The target was a protein with a cytosolic fatty-acid binding domain, from calanoid copepods. Its site spanned a helical region, adjoining loops and nearby strands. No binder described here was made or assayed; all structures and binding effects were predicted.

Target sequence: MDDMVGVWQLRSRDNNFSDFLQCRGVSWFLRTLLTSSQPDMEYKLAADRGTFTKVTRSMFRTSEYTMPTEGEFCPLTTLSGVPEVGRITETSGGNVVLTMSYTDSGEDAATIIHRVEDGKLHVTLKCKDIVCRSVYDKKTDANG

Starting binder, a 64-residue minibinder: SNETEEERNLREFEAALPKAQEKGVKHVEKEKGRKLSEAEKKRLKRAAAKEAYDAYAKLDATLQ

Predicted structure:
């Protein structure tokens, strides 16, 4: 989790990102907008390590979401438009895994795997058989 | 430029919207195997814009 702290800029994303979004229930039009977006992501870890915050800066309104590092959470809104429950875990290998499940059925909705290696953030998005990989570069202090 | 972050985000979002609307029209035309009428295009673009502005305000970072 500590290695994720900082600001990251999207460098590359697999060409099947729209397929992942479709699997997640995102409309064709929102998929068009989202695939054209080049987000910066910022991750913050609370001093007591109890919460993990993601700030997304893109062409959309800047958003900030704080997640507990243990236990479940329920986002107020989801891309699918249906209720989901999330859980964040850190593996022994240093991966940070976000699991989303549908509240009503308990079925898996998505898995998002984060790994930091050589100053790059690797993000793997999984939905059913879809696996979409992205790479982010760590930004230096952008405000000189 | 004297823009705030919110003003820049909205400007960039609104600049991207027409291209996405045109891409959506072409996608539907390919799917249907025909050109859309001007009335059909207008309805599609209007619905798309409404959805896009709703998402602009409500998009949750945990899902990107």
């Amino acid at each position: 989790m500590d290695d994720m702290v900082g600001v990251w800029q999207l460098r590359s994303r697999d060409n099947n990102f729209s397929d992942f979004l479709q699997c997640r229930g995102v409309s064709w039009f929102l998929r068009t907008l989202l695939t054209s977006s080049q987000p910066d992501m910022e991750y913050k870890l609370a001093a007591d390590r109890g919460t993990f915050t993601k700030v997304t800066r893109s062409m959309f309104r800047t958003s900030e979401y704080t997640m507990p590092t243990e236990g479940e959470f329920c986002p107020l809104t989801t891309l699918s438009g249906v209720p989901e429950v999330g859980r964040i875990t850190e593996t022994s290998g240093g991966n940070v895994v976000l699991t989303m499940s549908y509240t009503d059925s308990g079925e898996d909705a998505a898995t998002i795997i984060h790994r930091v290696e050589d100053g790059k953030l690797h993000v793997t998005l999984k939905c059913k058989d879809i696996v979409c990989r992205s790479v982010y570069d760590k930004k230096t202090d952008a405000n000189g | 430029s004297n823009e705030t972050e919110e003003e820049r985000n909205l400007r960039e979002f609104e600049a991207a919207l027409p291209k996405a609307q045109e891409k959506g029209v072409k996608h539907v035309e390919k799917e249907k195997g025909r050109k859309l009428s001007e009335a059909e295009k207008k309805r599609l673009k209007r619905a798309a814009a409404k959805e896009a502005y709703d998402a602009y305000a409500k998009l949750d970072a945990t899902l990107q």

Step 1 combined N9S in helix 1 with Y56K in helix 2. Binder Asn9 had hydrogen-bonded to target Phe60 and Thr62, and Tyr56 had lain against target Phe60 and Arg61. The predicted outcome was essentially unchanged affinity, and the starting design was kept. Both new side chains hydrogen-bonded to the target backbone around Met59, perhaps offsetting a lost salt bridge to target Arg61.

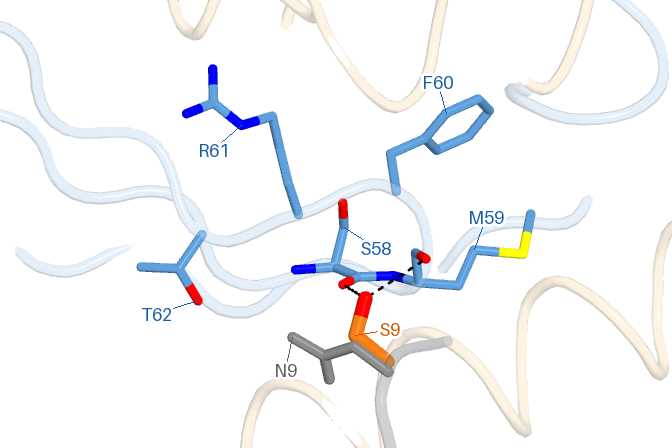
N9S beside target Ser58 to Thr62, with the old side chain gray, the new one orange and target residues blue. Here and below, any dashes link polar atoms that lie close in one sampled model; the text goes by what most predictions agree on, which may be fewer bonds.

Step 2 paired G24T, at a helix 1 glycine grazing target Trp28, with T62M, at a loop residue lacking stable contacts. The prediction amounted to a major setback. No reliable pose emerged; either larger side chain may have crowded the interface.

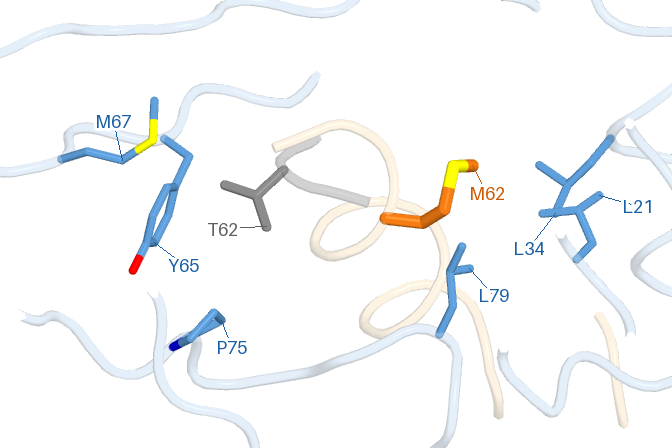
T62M, overlaid on the earlier pose, near target Leu21, Leu34, Tyr65 and Leu79.

Step 3 introduced E5T and A20R in helix 1. Glu5 had formed a salt bridge with target Arg57 and a hydrogen bond with target Thr62, while Ala20 nestled against target Phe29 and Leu33. Modelled binding moved sharply downward, leaving the pose uncertain. Removing a charge pair and forcing arginine into a hydrophobic patch were both plausible causes.

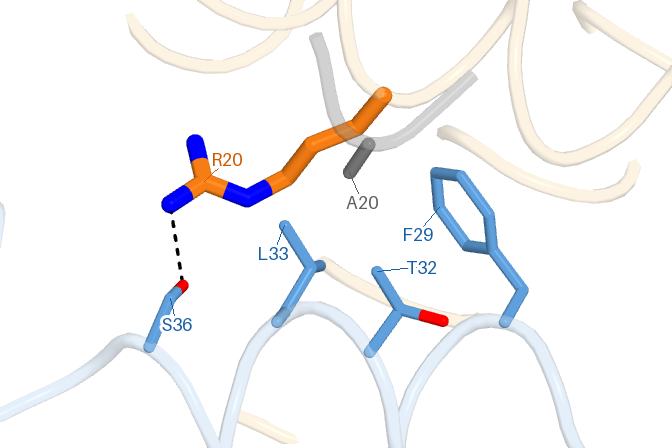
A20R near target Phe29, Thr32 and Leu33.

Step 4 made A48I and A57S in helix 2, where the alanines had rested on target Phe29 and skimmed target Arg61, respectively. Predicted affinity probably sank far below that of the best design so far. The variant could not be placed reliably, possibly because branched isoleucine did not fit against the aromatic ring.

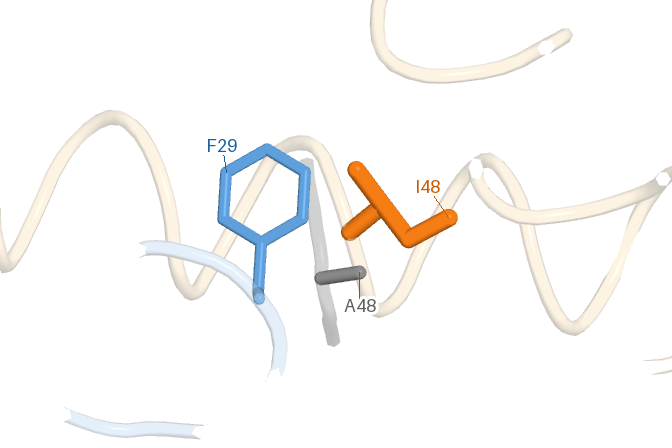
A48I beside target Phe29.

Step 5 brought E12Y and F13V to helix 1. Glu12 had only brushed target Met59, whereas Phe13 pressed against target Phe60. Computed binding deteriorated greatly, with no dependable pose. Valine may have been too short to replace the aromatic contact, although the tyrosine could also have been responsible.

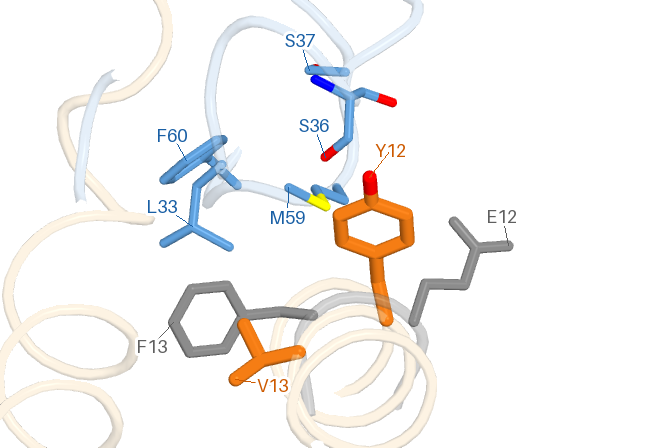
E12Y and F13V, overlaid on the earlier pose, near target Leu33, Met59 and Phe60.

Step 6 joined G24A, at the edge of target Trp28, to Y56E, which replaced the ring lying on target Phe60 and Arg61. The pair seemed to hurt predicted binding badly, and the pose was unresolved. Both replacements of binder Gly24 had now accompanied large losses, hinting at limited room, but glutamate may also have suited target Phe60 poorly.

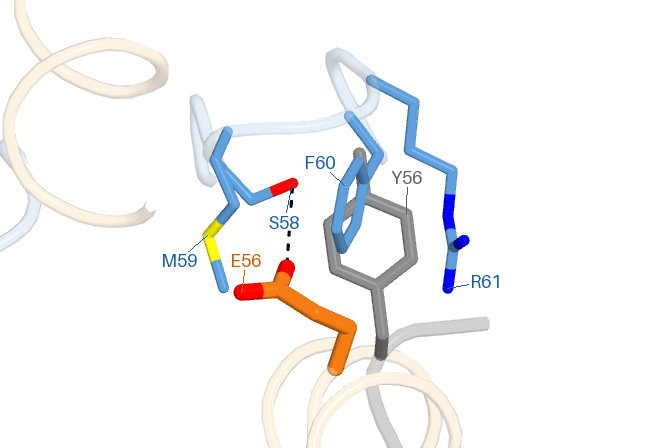
Y56E beside target Ser58 to Arg61.

Step 7 comprised A52G in helix 2 and A61G in the binder's tail loop. Ala52 had contacted target Phe29, and Ala61 had grazed target Ser63. The predicted outcome was a gain of affinity, and both substitutions were carried forward. Gly52 only skimmed target Phe29, Leu30 and Leu33, while the Gly61 backbone hydrogen-bonded to target Lys54 and Ser63. Glycine may have let the helix settle closer or the tail bend toward the strands.

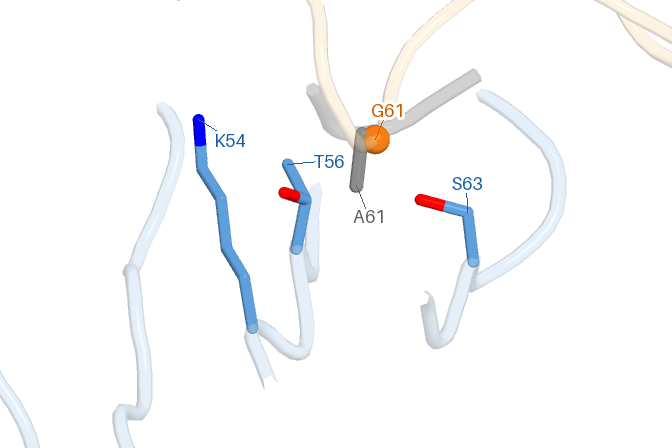
A61G near target Lys54, Thr56 and Ser63.

Step 8 combined E12Y, at the fringe of target Met59, with A48V, facing target Phe29. In sum, the prediction was a severe setback, without a trustworthy pose. Tyrosine at binder position 12 and branching at 48 had each recurred in large losses, making both suspect, though neither was tested alone.

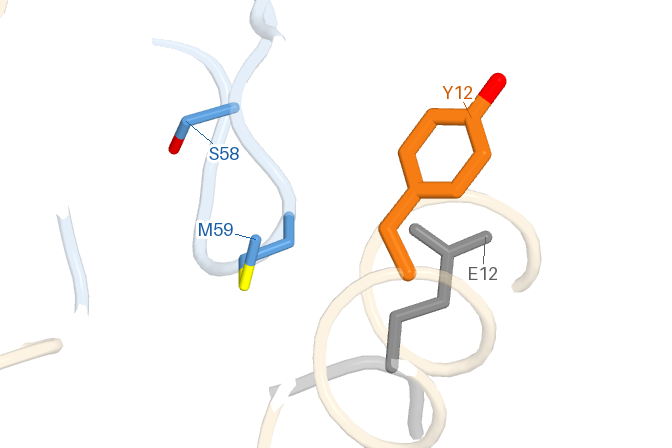
E12Y near target Ser58 and Met59.

Step 9 placed L59Y and T62S in the tail. Leu59 had by then made only glancing contact with target Leu34, and binder Thr62 sat against target Tyr65. According to the model, binding moved upward, and this variant became the best design so far. Tyr59 contacted target Leu34, Phe60, Thr78 and Leu79, and its backbone hydrogen-bonded to target Ser63. Ser62 touched target Tyr65 and Leu76, and binder Asp60 gained hydrogen bonds to target Thr77. The ring probably filled a largely hydrophobic hollow, while the smaller serine may have eased the fit.

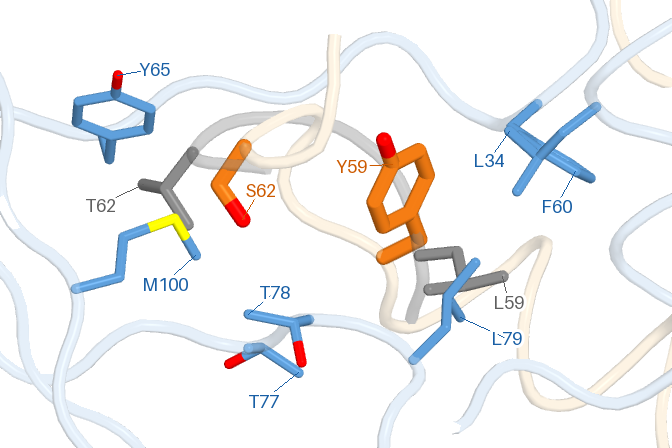
L59Y and T62S among target Leu34, Phe60, Tyr65, Thr78 and Leu79.

Step 10 made E14R and A15P at helix 1 positions with no persistent target contact. Modelled affinity probably fell far below that of the best design so far. Neither new residue engaged the target, but binder Glu5 lost its bonds to target Arg57 and Thr62, and Asn9 its bond to target Phe60. Proline, which lacks a backbone amide hydrogen, may have distorted the helix.

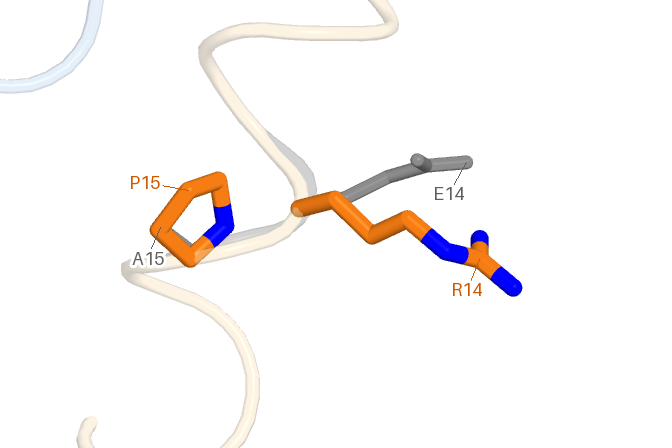
A15P and E14R, with the old binder overlaid on the new pose and no target residue close enough to draw.

Step 11 paired E14R with S37T, in the loop between the binder's helices; neither original residue had contacted the target steadily. Predicted binding held about level, and the substitutions were not kept. Both new residues remained off the interface. This tolerance of Arg14 pointed to proline as the likelier cause of the preceding loss.

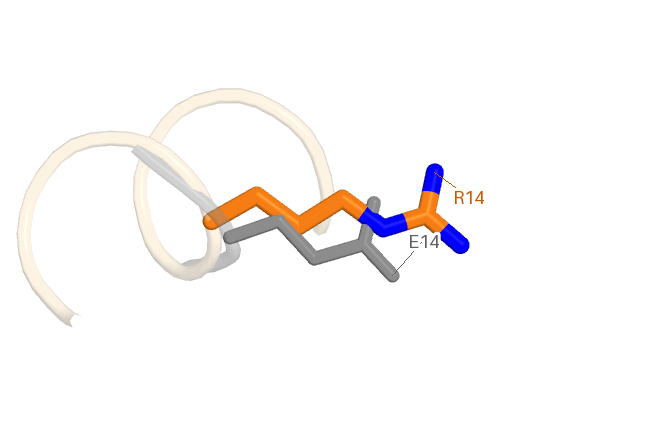
E14R, with no target residue close enough to draw.

Step 12 introduced Y56R and L63I. Tyr56 had covered target Met59, Phe60 and Arg61, and tail residue Leu63 had contacted target Leu21, Arg24 and Thr78. Together they seemed to hurt modelled binding. Arg56 hydrogen-bonded to the target backbone much as lysine had in the neutral first step, while Ile63 lost target Thr78 and neighbouring tail contacts loosened. Isoleucine's different branching was therefore a plausible, unproven cause.

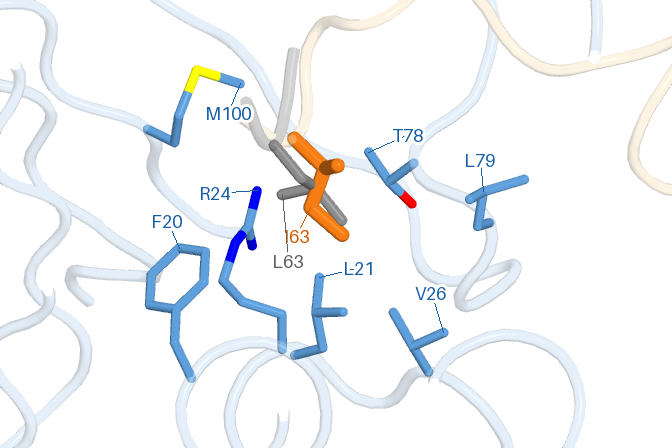
L63I near target Leu21, Arg24 and Thr78.

Step 13 comprised Q21N, at a helix 1 residue brushing target Phe29, and E51I in helix 2. Glu51 had hydrogen-bonded to target Ser27 and leaned on target Leu30. The predicted outcome was a loss of affinity. Asn21 remained peripheral, while Ile51 kept the hydrophobic contact but could not form the hydrogen bond, which may have accounted for the decline.

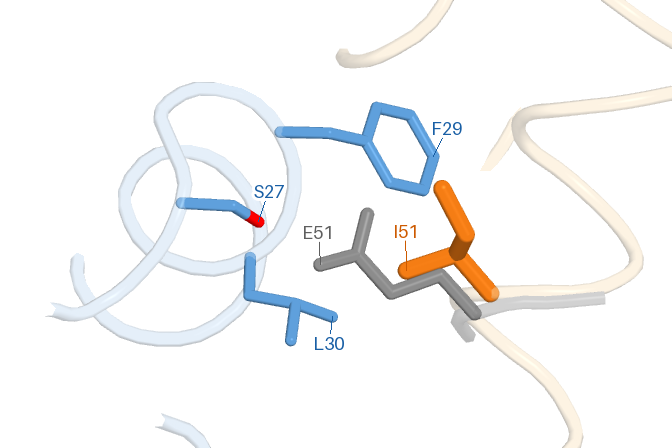
E51I beside target Ser27, Phe29 and Leu30.

Step 14 combined E51D, opposite target Ser27 and Leu30, with L63I, opposite target Leu21, Arg24 and Thr78. The computed result was a large setback. Asp51 kept the charge but lost the bond to target Ser27, presumably for lack of reach. Ile63 again missed target Thr78, and binder Lys23 and His27 lost interactions with target Trp28.

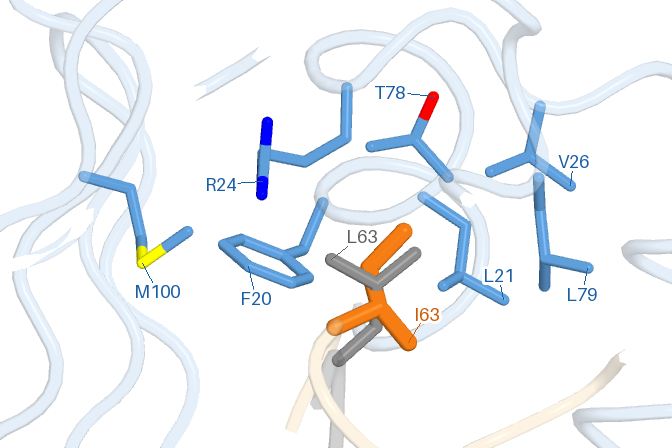
L63I among target Phe20, Leu21, Arg24 and Thr78.

Step 15 made H27L in helix 1 and A55I in helix 2. His27 had both touched and hydrogen-bonded to target Trp28, and Ala55 had abutted target Leu30. In the model, binding moved steeply downward. Leu27 retained contact without the hydrogen bond. Ile55 additionally reached target Leu79, but binder Tyr59 lost its hold on target Ser63 and Thr78, suggesting that the added bulk disturbed the tail.

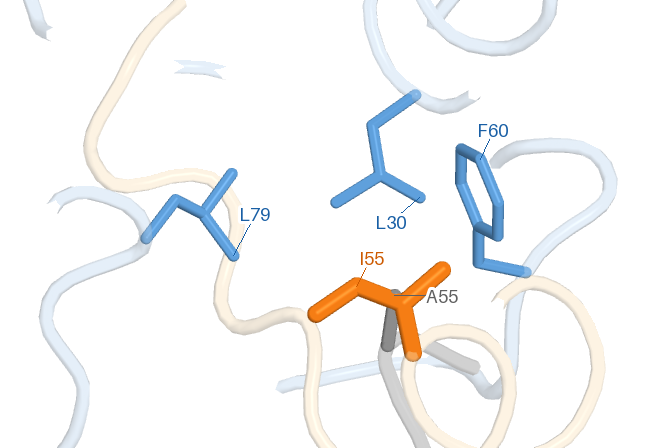
A55I near target Leu30, Phe60 and Leu79.

Step 16 joined A16M, at a helix 1 residue resting on target Met59, to E51R, which replaced the partner of target Ser27 and Leu30. Predicted affinity probably sank below that of the best design so far. Met16 added a contact with target Ser36, but Arg51 scarcely reached either former partner. Every replacement of binder Glu51 had lost the hydrogen bond, a likely contributor to these declines.

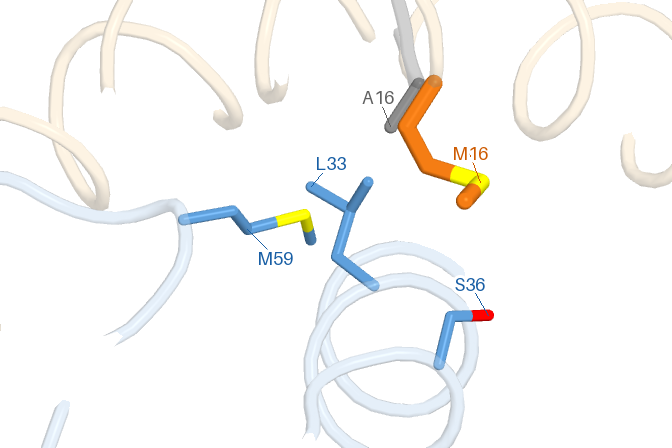
A16M near target Leu33, Ser36 and Met59.

The best design overall came from step 9 and carried A52G, L59Y, A61G and T62S. It was predicted to bind far better than the starting design, with a confidently modelled interface.

Final sequence: SNETEEERNLREFEAALPKAQEKGVKHVEKEKGRKLSEAEKKRLKRAAAKEGYDAYAKYDGSLQ

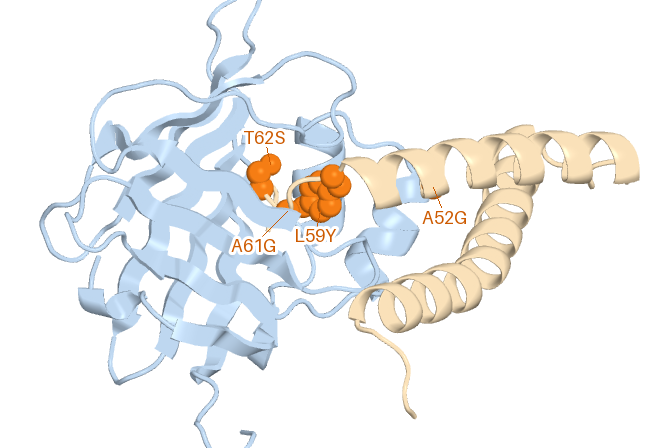
The final complex, with the target pale blue, the binder pale orange and side chains differing from the start as orange spheres.

The predictions favored small residues at binder positions 20, 24, 48, 52 and 55, facing the target's hydrophobic Trp28, Phe29, Leu30 and Leu33. Binder Phe13 and Tyr56 supplied aromatic contacts to target Phe60, although lysine at 56 was tolerated alongside N9S. Polar anchors ran from binder Glu5 to target Arg57, binder His27 to target Trp28, and binder Glu51 to target Ser27. In the tail, the predictions favored an aromatic Tyr59 reaching target Leu34 and Leu79, a flexible Gly61, a small Ser62 and leucine at 63. They disfavored bulk against the target's helices, proline within binder helix 1, tyrosine at binder position 12 and removal of the polar anchors. Because substitutions were made in pairs, each single-position preference remained an inference.